The site considered here, on a PRC-barrel domain protein from Halobacteriales, poses a problem of mixed chemistry. A binder must negotiate strands bearing Thr, Met and Asn side chains, exposed backbone groups, and loops rich in Asp, replacing the water it displaces with suitable partners of its own.

The target sequence is MAEPITEADQGKQVVGQDGESIGTIMKVDQGVAHVNLDSDLPESVKQRFDWGDQDDYTLQETDVESVTDNEVVISPGRE

The starting binder, a nanobody, is QVQLQESGGGLVQPGGSLRLSCAASGSFFKINLSGWYRQAPGKQREQVATIFDDGNIKYADSVKGRFTISRDNAKNTVYLQMNSLKPEDTAVYYCNANYTLYSGRNKASWGQGTQVTVSS

Residues are numbered sequentially along each chain, not by an antibody scheme. All structures and binding outcomes are computational estimates, and none has been measured. Each round mutates the template, the best design so far.

In round 1, Asn96→Ser + Ala108→Pro seems to strongly disfavor complex formation relative to the template, and no reliable pose is predicted. Both positions lie in CDR3, where Asn96 hydrogen-bonds to the target's Thr24 and Ala108 pairs its backbone with the target's Leu37 and Ser39. Proline lacks an amide hydrogen and could disrupt that pairing, though the shorter serine may contribute.

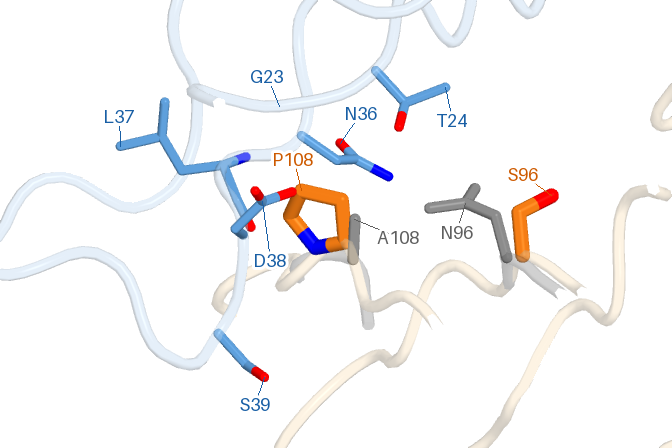
Asn96→Ser + Ala108→Pro overlaid on the template's pose near Thr24, Leu37 and Ser39, with old side chains gray, new ones orange and target residues blue. Throughout, dashed lines are the polar contacts of just the one model drawn; the text goes by what most predictions agree on, which may be fewer bonds.

As a result of Asn98→Ser + Arg105→Ile + Ala108→Leu in round 2, predicted affinity decreases sharply, leaving no credible pose. In the template, Asn98 hydrogen-bonds to the target's Asn36 and Arg105 forms a salt bridge with its Asp55. Lost polar contacts or added bulk at 108 could each be responsible.

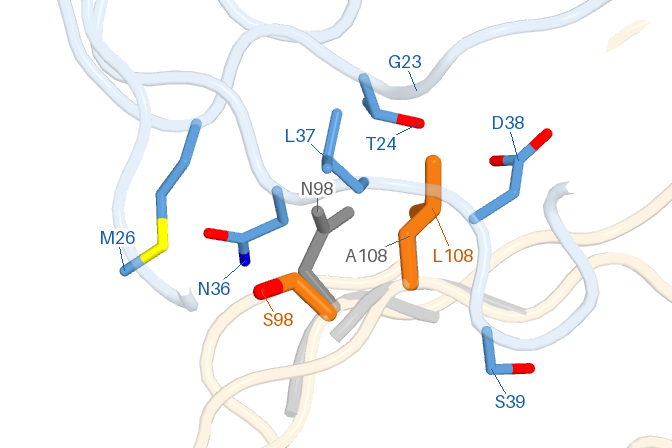
Ala108→Leu + Asn98→Ser overlaid on the template's pose near Thr24, Asn36 and Leu37.

With Asn98→Ile + Tyr99→Arg + Asn106→Tyr in round 3, predicted association deteriorates severely, and the complex cannot be placed reliably. Tyr99 only grazes the target, but the two asparagines hydrogen-bond to its Asn36 and Asp56, so their replacement is a plausible cause.

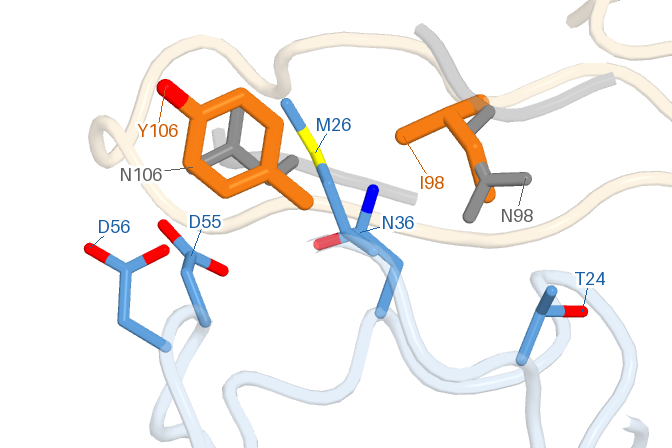
Asn106→Tyr + Asn98→Ile overlaid on the template's pose near Asn36 and Asp56.

In round 4, modelled binding after Lys58→Phe + Ser109→Leu moves far downward, without a dependable pose. Lys58 in CDR2 hydrogen-bonds to the backbone of the target's Ala8 and Gln10, and Ser109 in CDR3 to its Ser39. Neither hydrophobic side chain can supply these bonds.

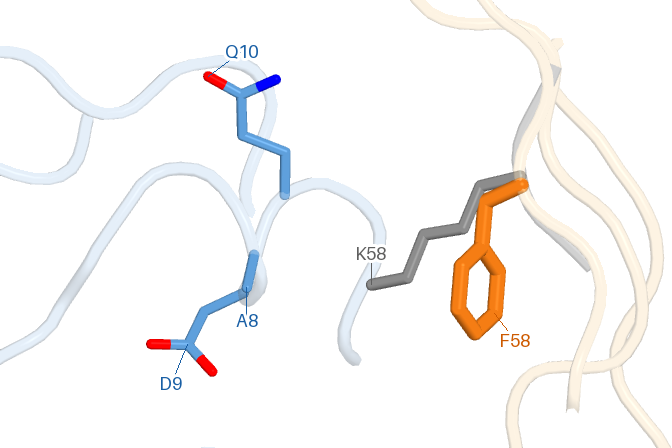
Lys58→Phe overlaid on the template's pose near Ala8 and Gln10.

Round 5 introduces Leu33→Tyr, which seems to greatly disfavor complex formation and yields no trustworthy structure. Leu33 in CDR1 rests against the target's Met26, where a rigid aromatic ring probably fits poorly.

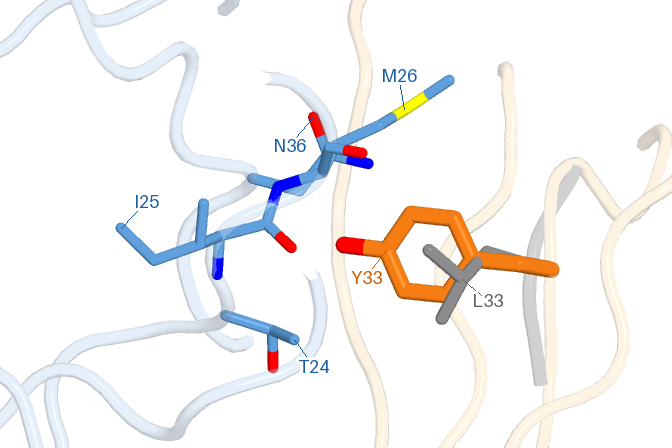
Leu33→Tyr overlaid on the template's pose near Met26.

As a result of Arg105→Lys + Ala108→Ser in round 6, predicted affinity increases, and this variant becomes the template. Ser108 keeps the backbone pairing and adds hydrogen bonds to the target's Thr24 and Asp38. Lys105 still lies against the target's Asp55 but lacks arginine's salt bridge and its bond to the Asp53 backbone, while the binder's Asn106 releases Asp56. With gains and losses mixed, the cause is unclear.

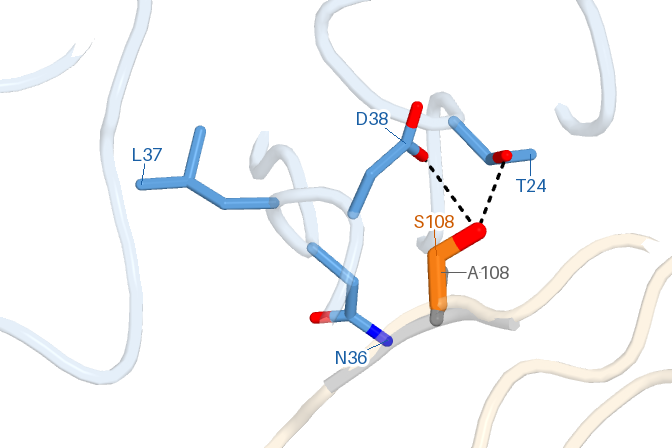
Ala108→Ser beside Thr24, Asn36 and Asp38.

With Ser108→Ala in round 7, predicted association seems to hold, and the template stays. The bonds to the target's Thr24 and Asp38 disappear while the backbone pairing persists. The hydroxyl thus appears dispensable, which points to Lys105 as the source of the preceding gain.

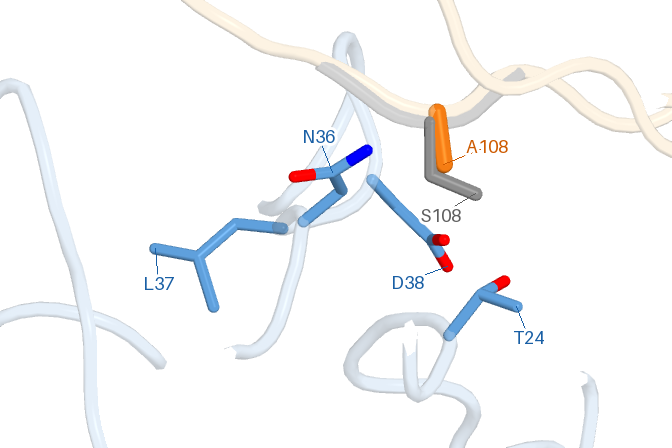
Ser108→Ala beside Thr24, Leu37 and Asp38.

In round 8, modelled binding after Leu33→Met moves upward, and the mutation is carried forward. Methionine touches the target's Met26 as leucine did, and the binder's Asn96 loses its bond to Thr24, so the contacts do not explain the gain. An unbranched, flexible chain may settle more easily than leucine or tyrosine.

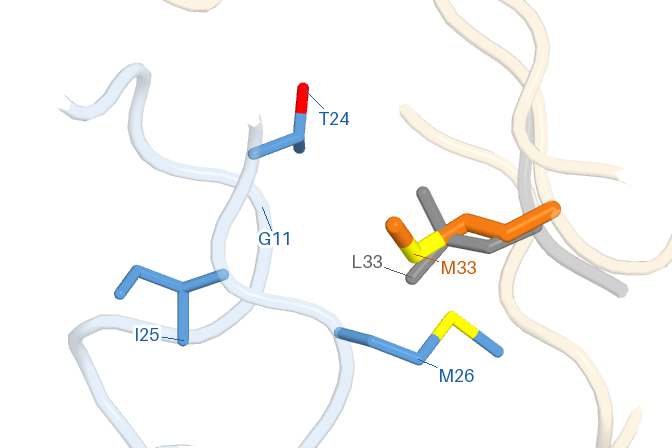
Leu33→Met beside Thr24 and Met26.

Ser108→Met, in round 9, seems to strongly disfavor complex formation, and no reliable pose emerges. Serine sits against the target's Asn36, with its backbone held by Leu37 and Ser39. So close an approach probably leaves room for alanine or serine but little more.

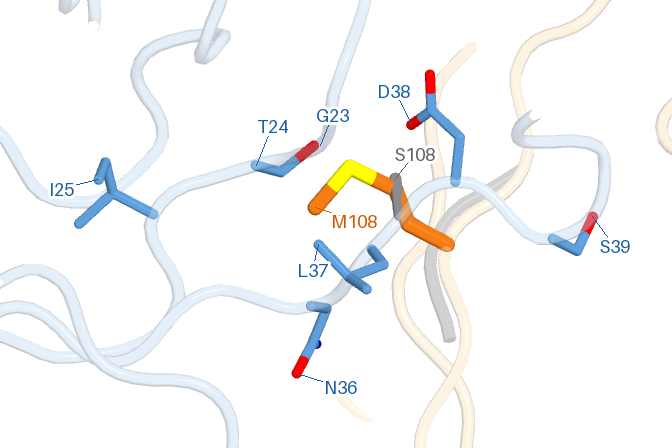
Ser108→Met overlaid on the template's pose near Thr24, Asn36 and Leu37.

As a result of Lys107→Arg in round 10, predicted affinity increases, giving a new template. Lysine lay against the target's Ser39, near the like charge of its Lys46. Arginine keeps the Ser39 contact and adds a salt bridge to Asp53 and a hydrogen bond to the Gln54 backbone, presumably through its longer reach and additional donors. The binder's Tyr99 and Asn106 also gain bonds to Ser39 and the Asp55 backbone, respectively, although Ser108 releases Asp38.

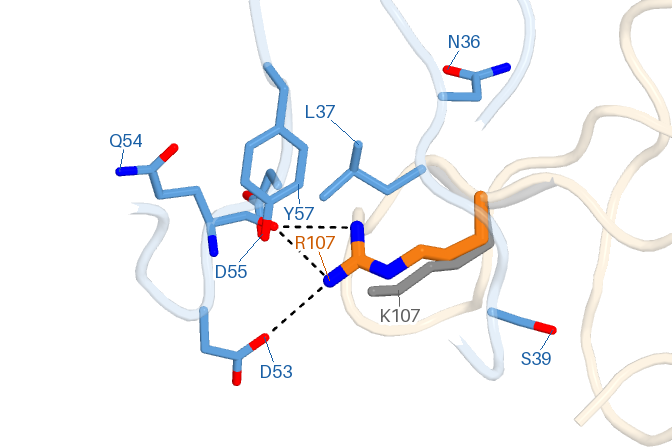
Lys107→Arg beside Ser39, Asp53 and Gln54.

With Asn32→Lys + Phe52→Met + Ser108→Ala in round 11, predicted association improves, and all three enter the template. In CDR2, Phe52 lay on the target's Gln10, whereas Met52 turns to its Met26, and the binder's Met33 picks up Gln10. Position 32 remains marginal to the interface, and Ala108 gives up the Thr24 bond but keeps its backbone pairing. Better nonpolar packing around Met26 is a plausible explanation, though no mutation is isolated here.

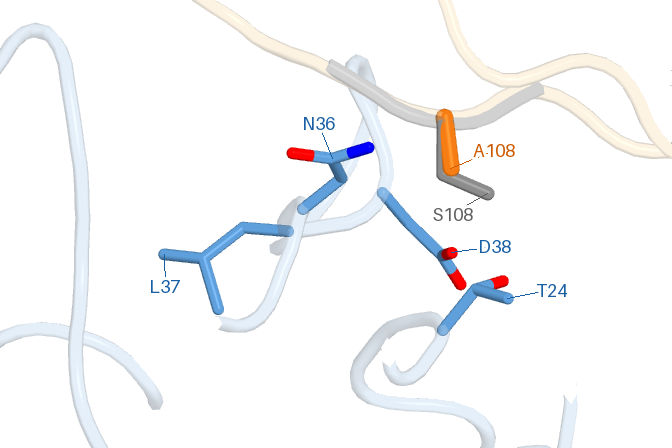
Ser108→Ala beside Thr24, Asn36 and Leu37.

In round 12, modelled binding after Met52→Phe + Lys105→Arg + Arg107→Tyr moves downward. Phe52 returns from the target's Met26 to Gln10, and Arg105 keeps the salt bridge that Lys105 now makes with Asp53 but leaves Asp55. Tyr107 retains only the Ser39 contact, and the binder's Asn106 loses its bonds to Asp55 and Asp56. A looser hold on the acidic loop may account for part of the decline.

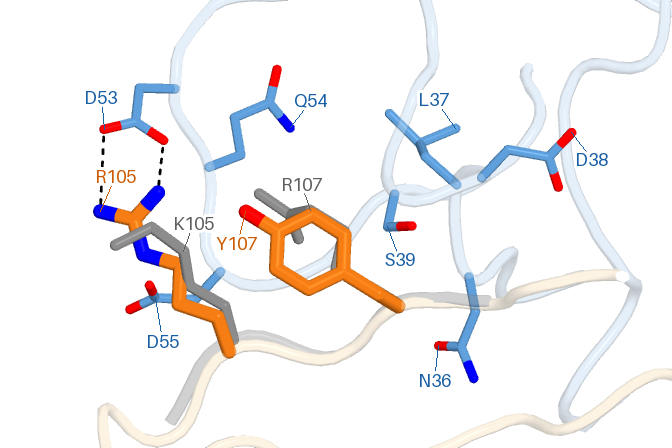
Arg107→Tyr + Lys105→Arg beside Ser39, Asp53 and Asp55.

Round 13 introduces Ala108→Glu, which seems to greatly disfavor complex formation, with no credible pose. Alanine fits closely against the target's Asn36. Glutamate probably crowds this space, as inferred for methionine, and would also bring negative charge near the target's Asp38.

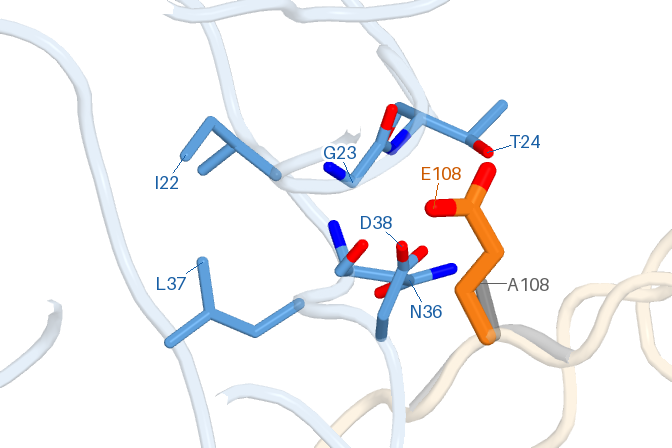
Ala108→Glu overlaid on the template's pose near Asn36 and Asp38.

As a result of Lys32→Tyr + Asn96→Tyr + Asn98→Ser in round 14, predicted affinity decreases steeply, and the complex cannot be modelled reliably. Lys32 is peripheral, but in the template Asn96 bonds to the target's Thr24, and Asn98 lies across Thr24, Met26 and Asn36. A large ring and a shortened side chain may both fit these strands badly.

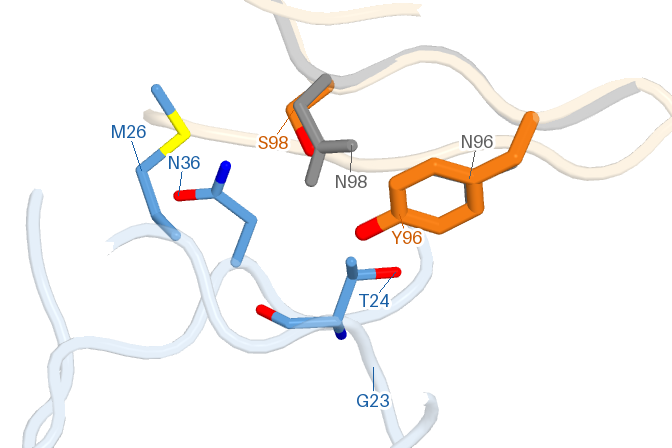
Asn98→Ser + Asn96→Tyr overlaid on the template's pose near Thr24, Met26 and Asn36.

With Lys105→His in round 15, predicted association deteriorates. Histidine hydrogen-bonds to the target's Asp55 but loses the salt bridge to Asp53, and the binder's Met33 slips off Gln10. A shorter, mostly neutral side chain likely suits this acidic loop less well.

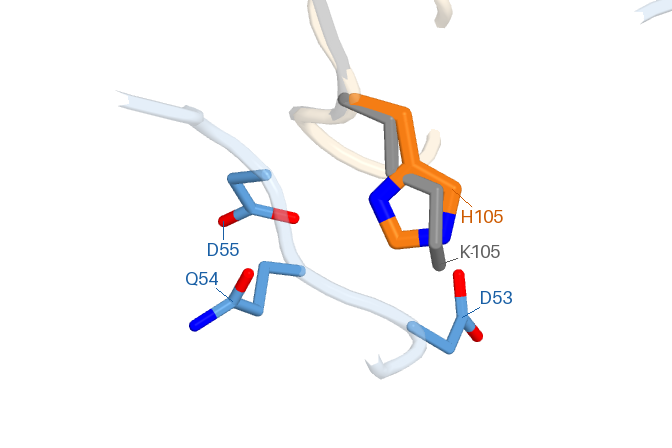
Lys105→His beside Asp53 and Asp55.

In round 16, modelled binding after Arg107→Phe moves downward. Like tyrosine, phenylalanine touches the target's Ser39 but forfeits the bonds to Asp53 and Gln54. The binder's Lys105 gains a salt bridge to Asp55, which apparently does not compensate, and Tyr99 and Met33 lose contacts. The value of arginine seems to lie in its polar tip.

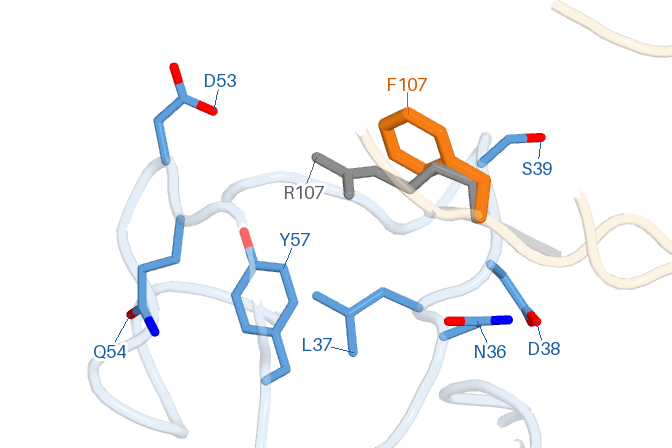
Arg107→Phe beside Ser39, Asp53 and Gln54.

The best design is therefore that of round 11, carrying Asn32→Lys + Leu33→Met + Phe52→Met + Arg105→Lys + Lys107→Arg. It is predicted to bind far better than the starting nanobody, through a confidently modelled interface.

Its sequence is QVQLQESGGGLVQPGGSLRLSCAASGSFFKIKMSGWYRQAPGKQREQVATIMDDGNIKYADSVKGRFTISRDNAKNTVYLQMNSLKPEDTAVYYCNANYTLYSGKNRASWGQGTQVTVSS

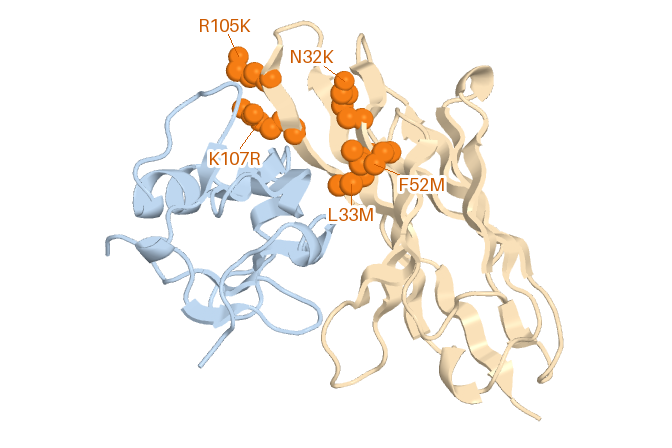
The whole final complex, with the target pale blue, the binder pale orange and side chains that differ from the start as orange spheres.

For this target, the predictions favor a CDR3 that pairs its backbone with Leu37 and Ser39 through a small residue, alanine or serine, at binder position 108. Toward the target's Asp53–Asp56 loop they favor positive charge, specifically lysine at 105 and arginine at 107. Against its Met26 they favor flexible, nonpolar methionine at 33 and, less certainly, at 52.

The binder's Lys58, Asn96, Asn98, Asn106 and Ser109 supply hydrogen bonds that appear worth keeping, although they were only mutated in combination. Framework residues Tyr37, Gln44, Gln47 and Trp110 extend the interface but remain untested. The predictions argue against long side chains, and probably proline, at 108, tyrosine at 33, histidine at 105, and aromatic replacements for Arg107.